A tryptophan sits beside a proline in a surface loop of the glutaredoxin from Theileria orientalis, offering a patch of nonpolar rings. That protein is the target here, and the binder is a 90-residue helical miniprotein. Every structure and binding effect below is inferred by computation, not observed in an experiment.

Target sequence: MSKLEDLGFKSKNITRRTFSTEGDLEKEIEEKLKKTIESEKILIFIKGTPEDPQCKYSAKMIEILNNYKLNDYAYINVFSHELLRKCVKNVSNWPTFPQLYIKGKLIGGCDVVDELHSSGELEKLF

Starting binder: EEKLSLEEKELIEKYADLGIMEAANEYAVNKIIEGEKLSKRELELMLVLAEAAKKQGRIANFMRFKILYDALTNPEKRKKFLERVKEYNQ

The two are predicted to dock like this:
Amino acid sequence: MSKLEDLGFKSKNITRRTFSTEGDLEKEIEEKLKKTIESEKILIFIKGTPEDPQCKYSAKMIEILNNYKLNDYAYINVFSHELLRKCVKNVSNWPTFPQLYIKGKLIGGCDVVDELHSSGELEKLF
Amino acid sequence: EEKLSLEEKELIEKYADLGIMEAANEYAVNKIIEGEKLSKRELELMLVLAEAAKKQGRIANFMRFKILYDALTNPEKRKKFLERVKEYNQ
Repeated sequence: MSKLEDLGFKSKNITRRTFSTEGDLEKEIEEKLKKTIESEKILIFIKGTPEDPQCKYSAKMIEILNNYKLNDYAYINVFSHELLRKCVKNVSNWPTFPQLYIKGKLIGGCDVVDELHSSGELEKLF
Repeated sequence: EEKLSLEEKELIEKYADLGIMEAANEYAVNKIIEGEKLSKRELELMLVLAEAAKKQGRIANFMRFKILYDALTNPEKRKKFLERVKEYNQ
């Protein structure tokens, strides 16, 4: 199991403009999220960490994944930056956490993953 | 509102691709969050797209359609879905 560090973003200094600095940072975060999603074979967005999940649904996602012989998967703690939850929902168009991506594709949240696990279909997607 | 004809269903199934499926999922999610209903025709479209996803082996897309359809058509599942949305947006 591997960790990805917090997505570190620095706002560019935009002088003499009348647009939102937060909006520019959100776009930067979303572009980095898209790149991370494409670069990681298995990526989860969770509240907390696999060792210390901060909500019952993130804990359930981790429990489900522990049923598989995964060499490694990446995670992003959506509490690590105040804009991450918004940005991840904007990128995925899925409104709940946790979220599972496999090979650059959104699988779903805890309810979707739980159904796929129970039906034996999740194993086939790794 | 009018139901989809058999010909319309066949055409949709033939041309459904991942992009159309993701757009339909996004549309459905937004309607659930906004508290709006889908027309009978829109609900039928979701079922046709779900079947297309299943036939194409896109099981994750199929399951997402199932979850969203249930939330749009079953008040208890809609309530649970919205509670998850509110809990995770906090």

The binder faces the target with its second, fourth and fifth helices. Each mutant is compared with the parent sequence, meaning the best design up to that point.

In this model, p.Arg64Phe appears to leave the binder far worse at binding the target. Arg64, on the fourth helix, rests against target Trp94, Leu106 and Val112 and hydrogen-bonds to the backbone of Leu106 and Ile107. A phenyl ring cannot donate those bonds, which may be why the mutant finds no reliable placement.

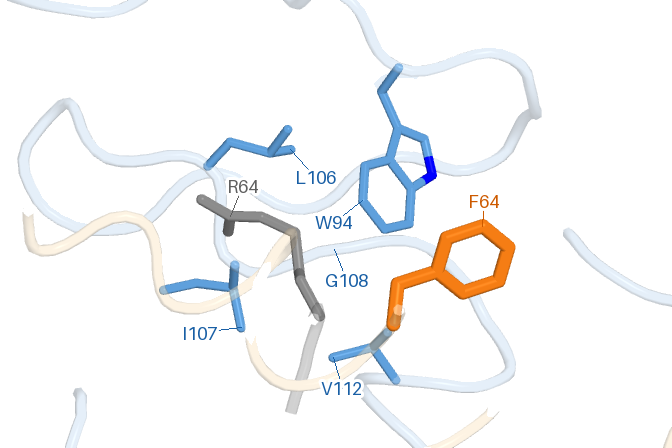
The p.Arg64Phe swap near target Trp94, Leu106 and Ile107, with the old side chain gray, the new one orange and target residues blue. In every panel, a dashed line is a polar contact in that particular model; the discussion ignores those that don't recur across predictions.

With p.Arg64Val, p.Phe81Asn and p.Gln90Glu together, the binder is expected to bind much less tightly. Valine cannot form the arginine's hydrogen bonds, and asparagine removes a fifth-helix ring that lay on target Trp94 and Pro95. Binder Gln90 only grazed target Arg85. The modelled complex is uncertain, and the blame cannot be divided.

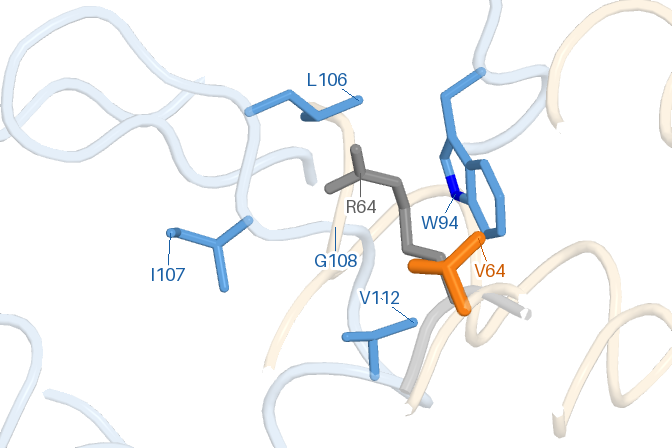
The p.Arg64Val swap, overlaid on the parent's pose, near target Trp94, Leu106 and Ile107.

Under p.Glu26Gln, predicted binding is essentially unaffected. Glu26, on the second helix, leans on target Asn93, and glutamine keeps that contact while adding a hydrogen bond. An exposed bond may gain little because water serves equally well as a partner. Glu26 stays.

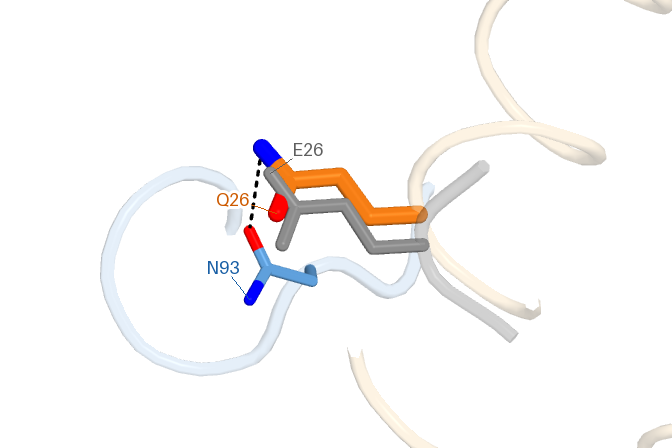
The p.Glu26Gln swap beside target Asn93.

The model suggests that p.Val85Gln leaves the binder worse at binding. Val85, on the fifth helix, sits against the ring of target Pro95. A longer, polar side chain is probably a poorer match for that surface, though the mutant's placement is too uncertain to show its contacts.

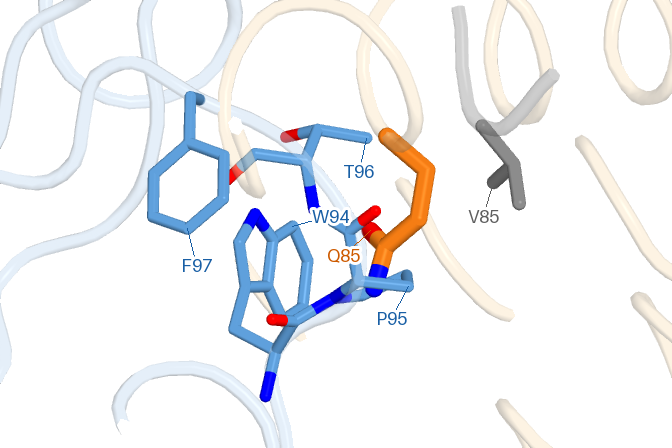
The p.Val85Gln swap, overlaid on the parent's pose, near target Trp94, Pro95, Thr96 and Phe97.

With p.Met63Val, p.Arg78Lys and p.Arg84Gln, the binder is expected to bind more tightly. Val63, on the fourth helix, touches target Val112, Glu115 and Leu116 just as methionine did, and binder position 78 has no lasting contact either way. On the fifth helix, Gln84 keeps target Tyr57 but gives up arginine's contact with Thr96 and its salt bridge to Asp111. These contacts do not explain the gain, and no single swap can claim it. All three enter the parent sequence.

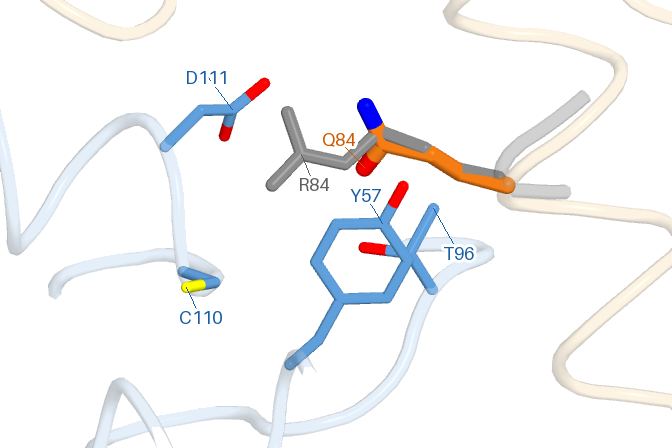
The p.Arg84Gln swap near target Tyr57, Thr96 and Asp111.

Under p.Val29Ile, predicted binding is better. This second-helix position lies against target Trp94 and Pro95 both before and after the swap. Isoleucine keeps valine's branch next to the backbone and adds one carbon, plausibly filling the space more snugly, even though binder Phe81 loses touch with Trp94 in this structure. Ile29 is carried forward.

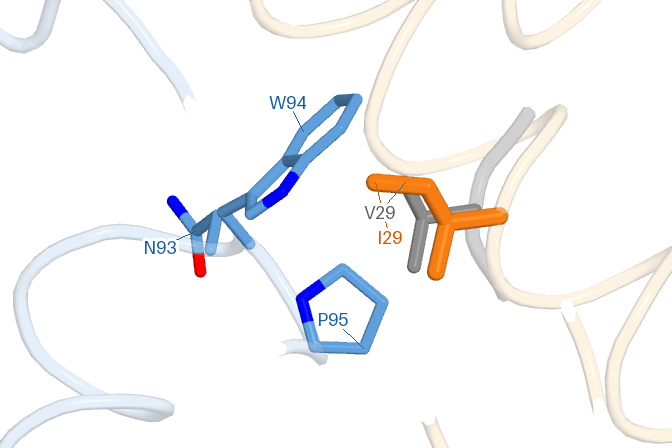
The p.Val29Ile swap against target Asn93, Trp94 and Pro95.

In this model, p.Ala60Phe appears to make the binder far worse at binding. Ala60, on the fourth helix, sits against Ile107 in a target strand. Phenylalanine keeps that contact and also reaches target Lys105, but touching more need not mean fitting better. The ring probably crowds a spot where the helix needs to lie close.

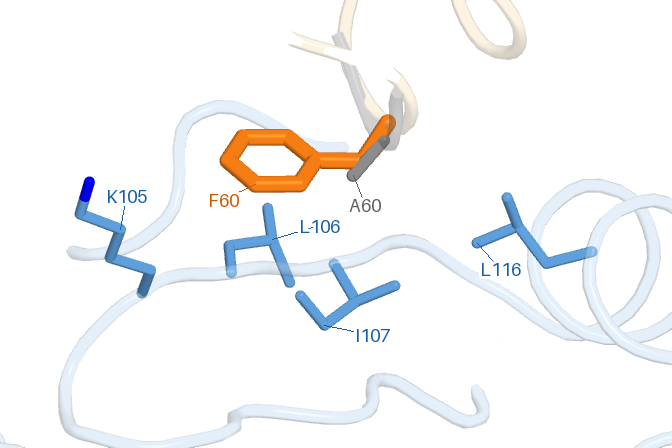
The p.Ala60Phe swap near target Lys105, Leu106, Ile107 and Leu116.

With p.Lys80Arg, the binder is expected to bind more tightly. Lys80, on the fifth helix, scarcely reaches target Asp111, whereas arginine forms a salt bridge with it. The charge is unchanged, so the gain likely comes from the reach and shape of the guanidinium group. An unfavorable approach between binder Arg58 and target Lys105 also disappears. Arg80 joins the parent sequence.

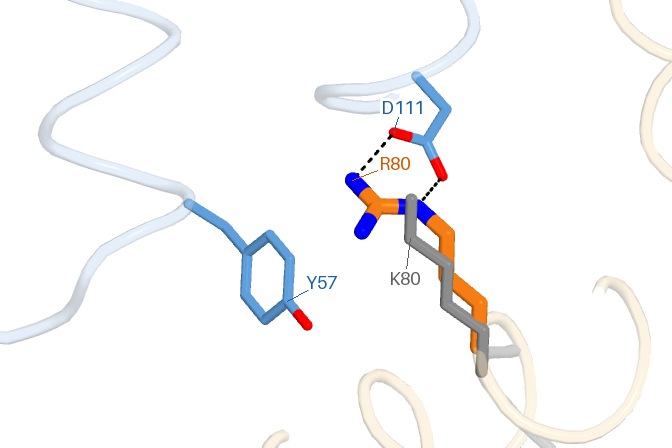
The p.Lys80Arg swap near target Tyr57 and Asp111.

Under p.Arg64Phe, now made in the updated parent sequence, predicted binding is much worse. This time the contacts can be read: the ring still meets target Trp94 and Val112, but the hydrogen bonds to the Leu106 and Ile107 backbone are gone. Binder Tyr88 also slips off target Arg85. Nonpolar contact alone seems unable to replace what arginine does here.

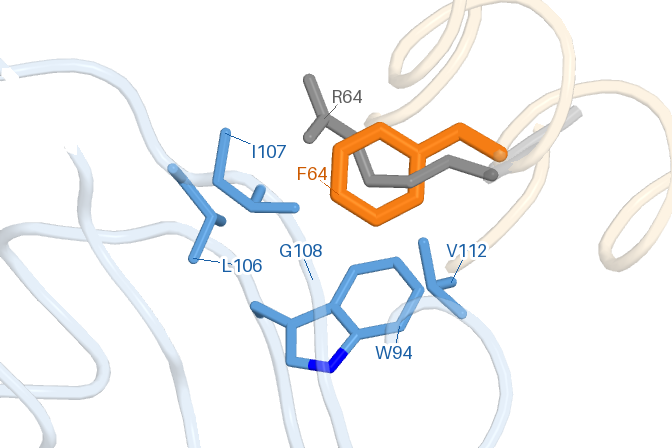
The p.Arg64Phe swap among target Trp94, Leu106, Ile107 and Val112.

The model indicates that p.Ile29Leu leaves the binder far worse at binding. Leucine holds target Pro95 but loses Trp94. Elsewhere, binder Phe81 comes off Pro95, and binder Tyr88 loses a hydrogen bond to the backbone of target Lys89. Leucine has the same atoms as isoleucine but branches one carbon farther out, so shape appears to matter as well as greasiness.

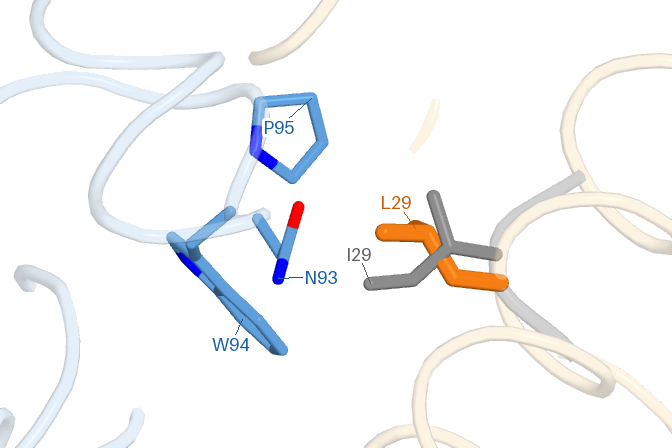
The p.Ile29Leu swap beside target Asn93, Trp94 and Pro95.

With p.Glu26Gly, p.Arg80Glu and p.Glu87Arg, the binder is expected to bind far less tightly. Glycine drops a faint contact with target Asn93 and may loosen its helix. Glu80 loses the salt bridge to target Asp111. Arg87, on the fifth helix, keeps a backbone hydrogen bond to target Lys47 and touches Tyr57, but brings positive charge close to Lys56. Either charge reversal could hurt, and their effects cannot be separated here.

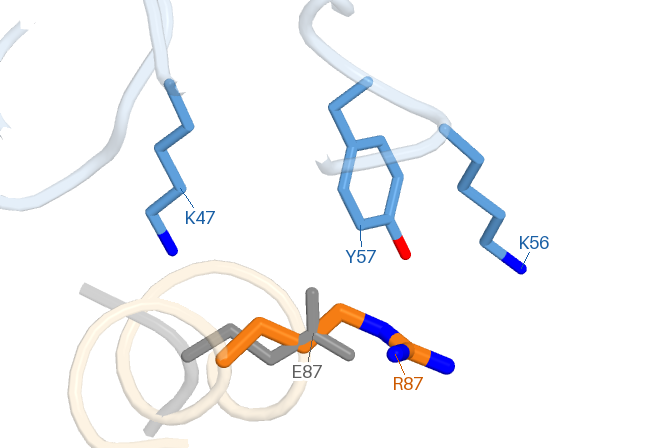
The p.Glu87Arg swap near target Lys47, Lys56 and Tyr57.

Under p.Ile33Asn, p.Val85Phe and p.Asn89Asp, predicted binding is much worse. Asn33 gives up a light touch on target Pro95, Phe85 stays on that proline, and Asp89 gains salt bridges to target Arg85 and Lys89. Meanwhile, binder Tyr88 loses its hydrogen bonds to the backbone of those same two residues, along with its packing on Lys89. The new salt bridges may not repay that disturbance, whichever swap causes it.

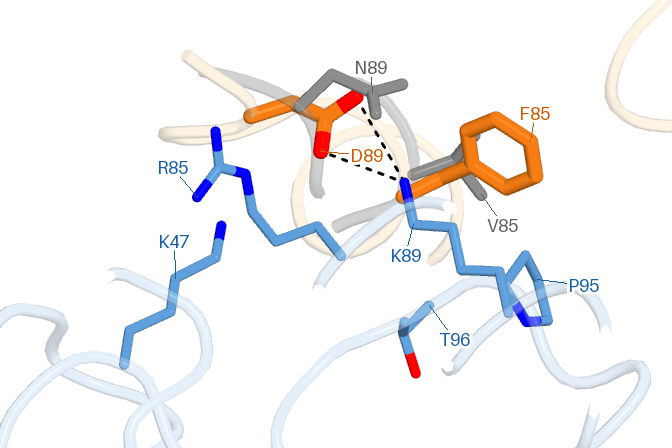
The p.Val85Phe and p.Asn89Asp swaps near target Arg85, Lys89 and Pro95.

In this model, p.Ile29Arg appears to leave the binder far worse at binding. Arginine touches target Asn93 and Pro95 and hydrogen-bonds to the Asn93 backbone, while binder Gln90 gains a backbone hydrogen bond to target Arg85. Like leucine, however, arginine abandons Trp94, which suggests that covering the tryptophan is this position's main job.

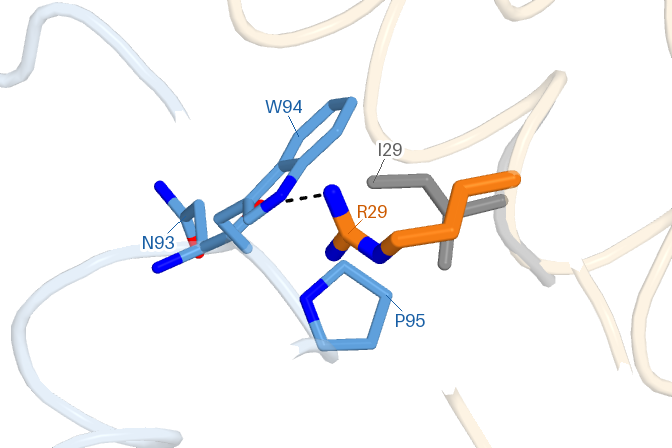
The p.Ile29Arg swap beside target Asn93, Trp94 and Pro95.

With p.Ile59Val, the binder is expected to bind about as tightly as before. On the fourth helix, valine keeps isoleucine's contacts with target Leu116 and Glu121 and adds Leu125. Either branched side chain seems adequate, and the parent sequence retains Ile59.

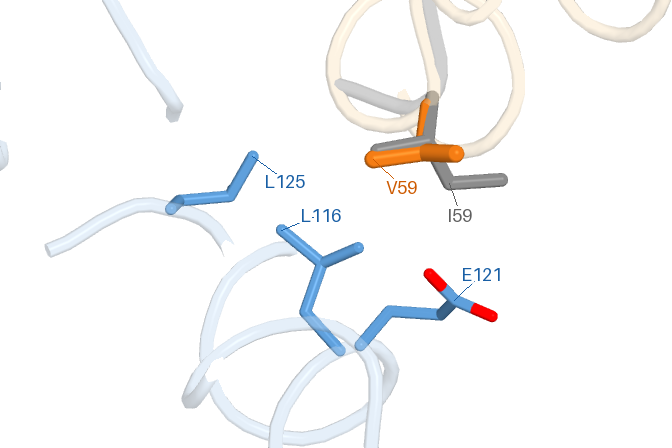
The p.Ile59Val swap near target Leu116, Glu121 and Leu125.

Under p.Ala60Trp, p.Lys66Leu and p.Arg80Trp, predicted binding is far worse, and no dependable arrangement emerges. Trp60 puts a large ring where alanine met target Ile107. The other swaps remove the charges that paired binder Lys66, on the fourth helix, with target Glu115 and binder Arg80 with target Asp111. Crowding and lost salt bridges could both contribute.

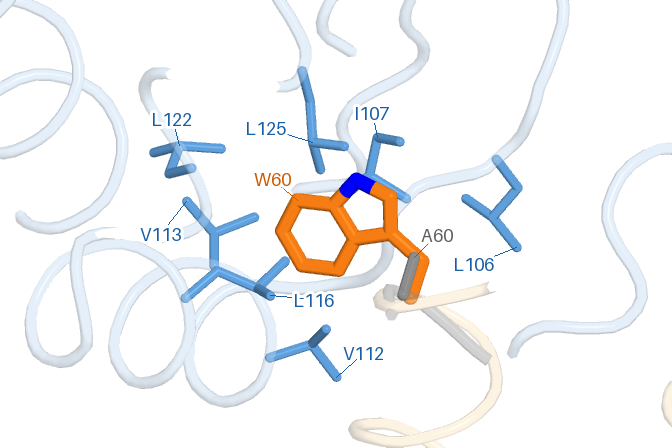
The p.Ala60Trp swap, overlaid on the parent's pose, near target Ile107, Val112 and Leu116.

Modelled in the current parent sequence, p.Ala60Phe appears to leave the binder much worse at binding. The ring again adds target Lys105 to alanine's contact with Ile107. Far away, binder Tyr88 leaves target Arg85 and binder Gln90 gains a backbone hydrogen bond to it, hinting that the extra bulk shifts the binder.

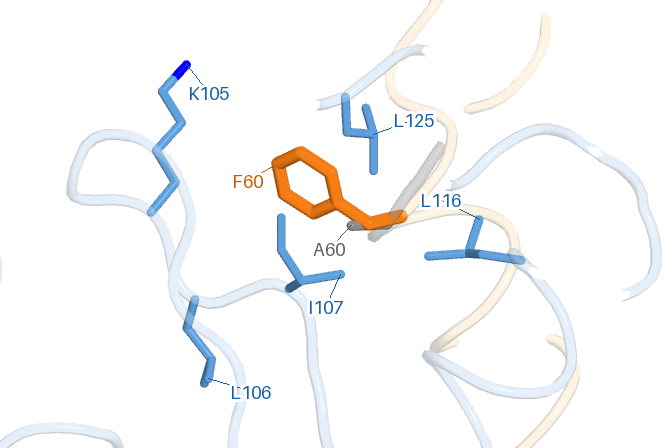
The p.Ala60Phe swap near target Lys105, Ile107, Leu116 and Leu125.

With p.Glu87Asp, the binder is expected to bind roughly as tightly as its parent. Aspartate preserves the backbone hydrogen bond to target Lys47, adds a salt bridge to that lysine and touches Tyr57. The additions bring no clear benefit, perhaps because they are exposed to water, so Glu87 remains.

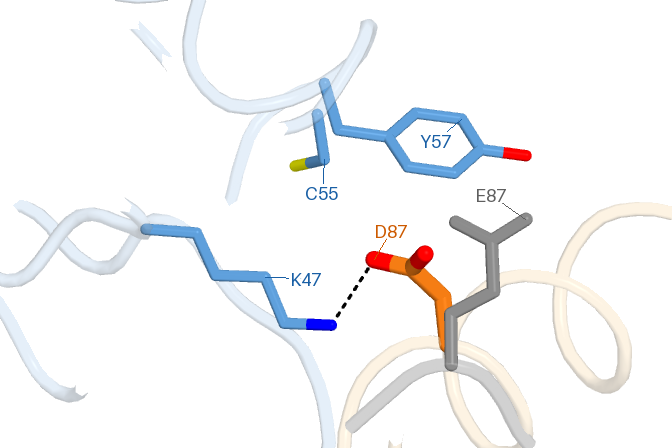
The p.Glu87Asp swap near target Lys47, Cys55 and Tyr57.

Under p.Arg80Ala, predicted binding is worse. Alanine is short and uncharged, so the salt bridge to target Asp111 vanishes with nothing in its place. Read alongside the change from lysine to arginine, this single swap supports a real role for that bridge in the model.

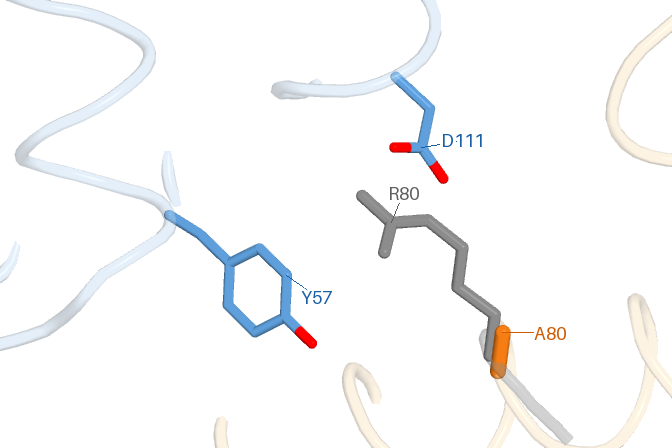
The p.Arg80Ala swap near target Tyr57 and Asp111.

In this model, p.Ile29Trp, p.Arg64Tyr and p.Gln84Thr together appear to leave the binder far worse at binding. Two bulky rings replace residues that met target Trp94, and one displaces the arginine that bonded to the target's backbone. Threonine shortens Gln84, which in this parent touches target Tyr57 and Thr96 and hydrogen-bonds to Asp111. With no trustworthy structure for the mutant, each remains only a possible cause.

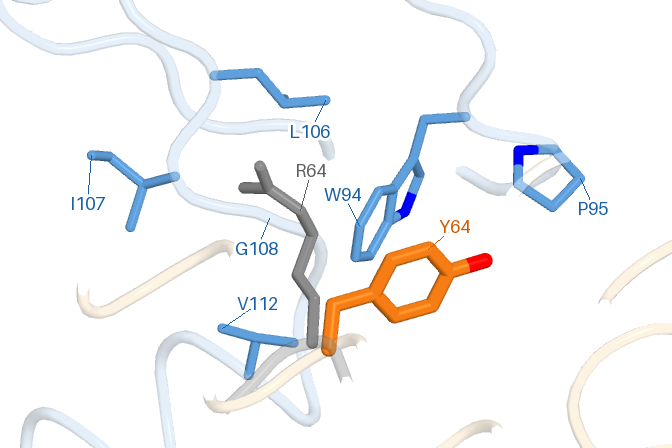
The p.Arg64Tyr swap near target Trp94, Pro95, Leu106 and Ile107.

The best design overall carries p.Val29Ile, p.Met63Val, p.Arg78Lys, p.Lys80Arg and p.Arg84Gln. It is predicted to bind far better than the starting binder, and its interface is modelled with confidence.

Final binder: EEKLSLEEKELIEKYADLGIMEAANEYAINKIIEGEKLSKRELELMLVLAEAAKKQGRIANFVRFKILYDALTNPEKKKRFLEQVKEYNQ

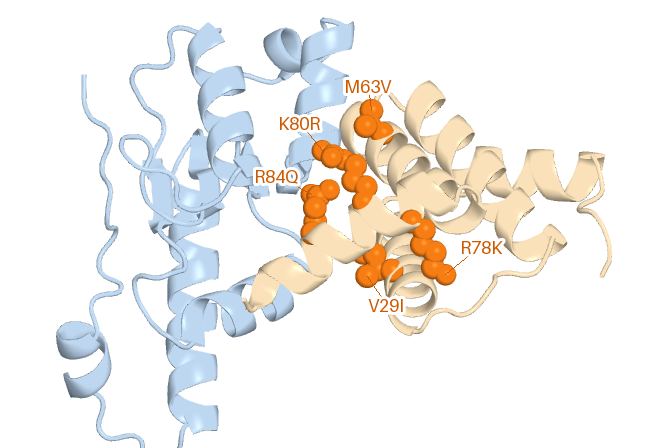
The final complex, with the target pale blue, the binder pale orange and side chains that differ from the start as orange spheres.

The predictions favor a binder that covers target Trp94 and Pro95 with well-fitted nonpolar side chains. Binder position 29 does best with isoleucine, ahead of valine, while leucine and arginine lose the tryptophan. Leu68, Phe81 and Val85 complete this patch, and position 85 prefers valine to glutamine. Along the neighboring target strand, the predictions favor arginine at binder position 64, bonding to the backbone of Leu106 and Ile107, and a small residue at 60. Modest nonpolar side chains at 59 and 63 suit the target helix surface around Leu116.

Around this core, target Asp111 is best served by arginine at binder position 80. The final design also pairs Lys66 with target Glu115 and sets Tyr88 against target residues from Arg85 to Phe97, though neither is tested alone. Binder position 87 accepts either acidic residue near target Lys47. The predictions argue against rings at 60 or 64, against stripping the charge from 80, and against assuming that an extra hydrogen bond or salt bridge will pay for a poorer fit.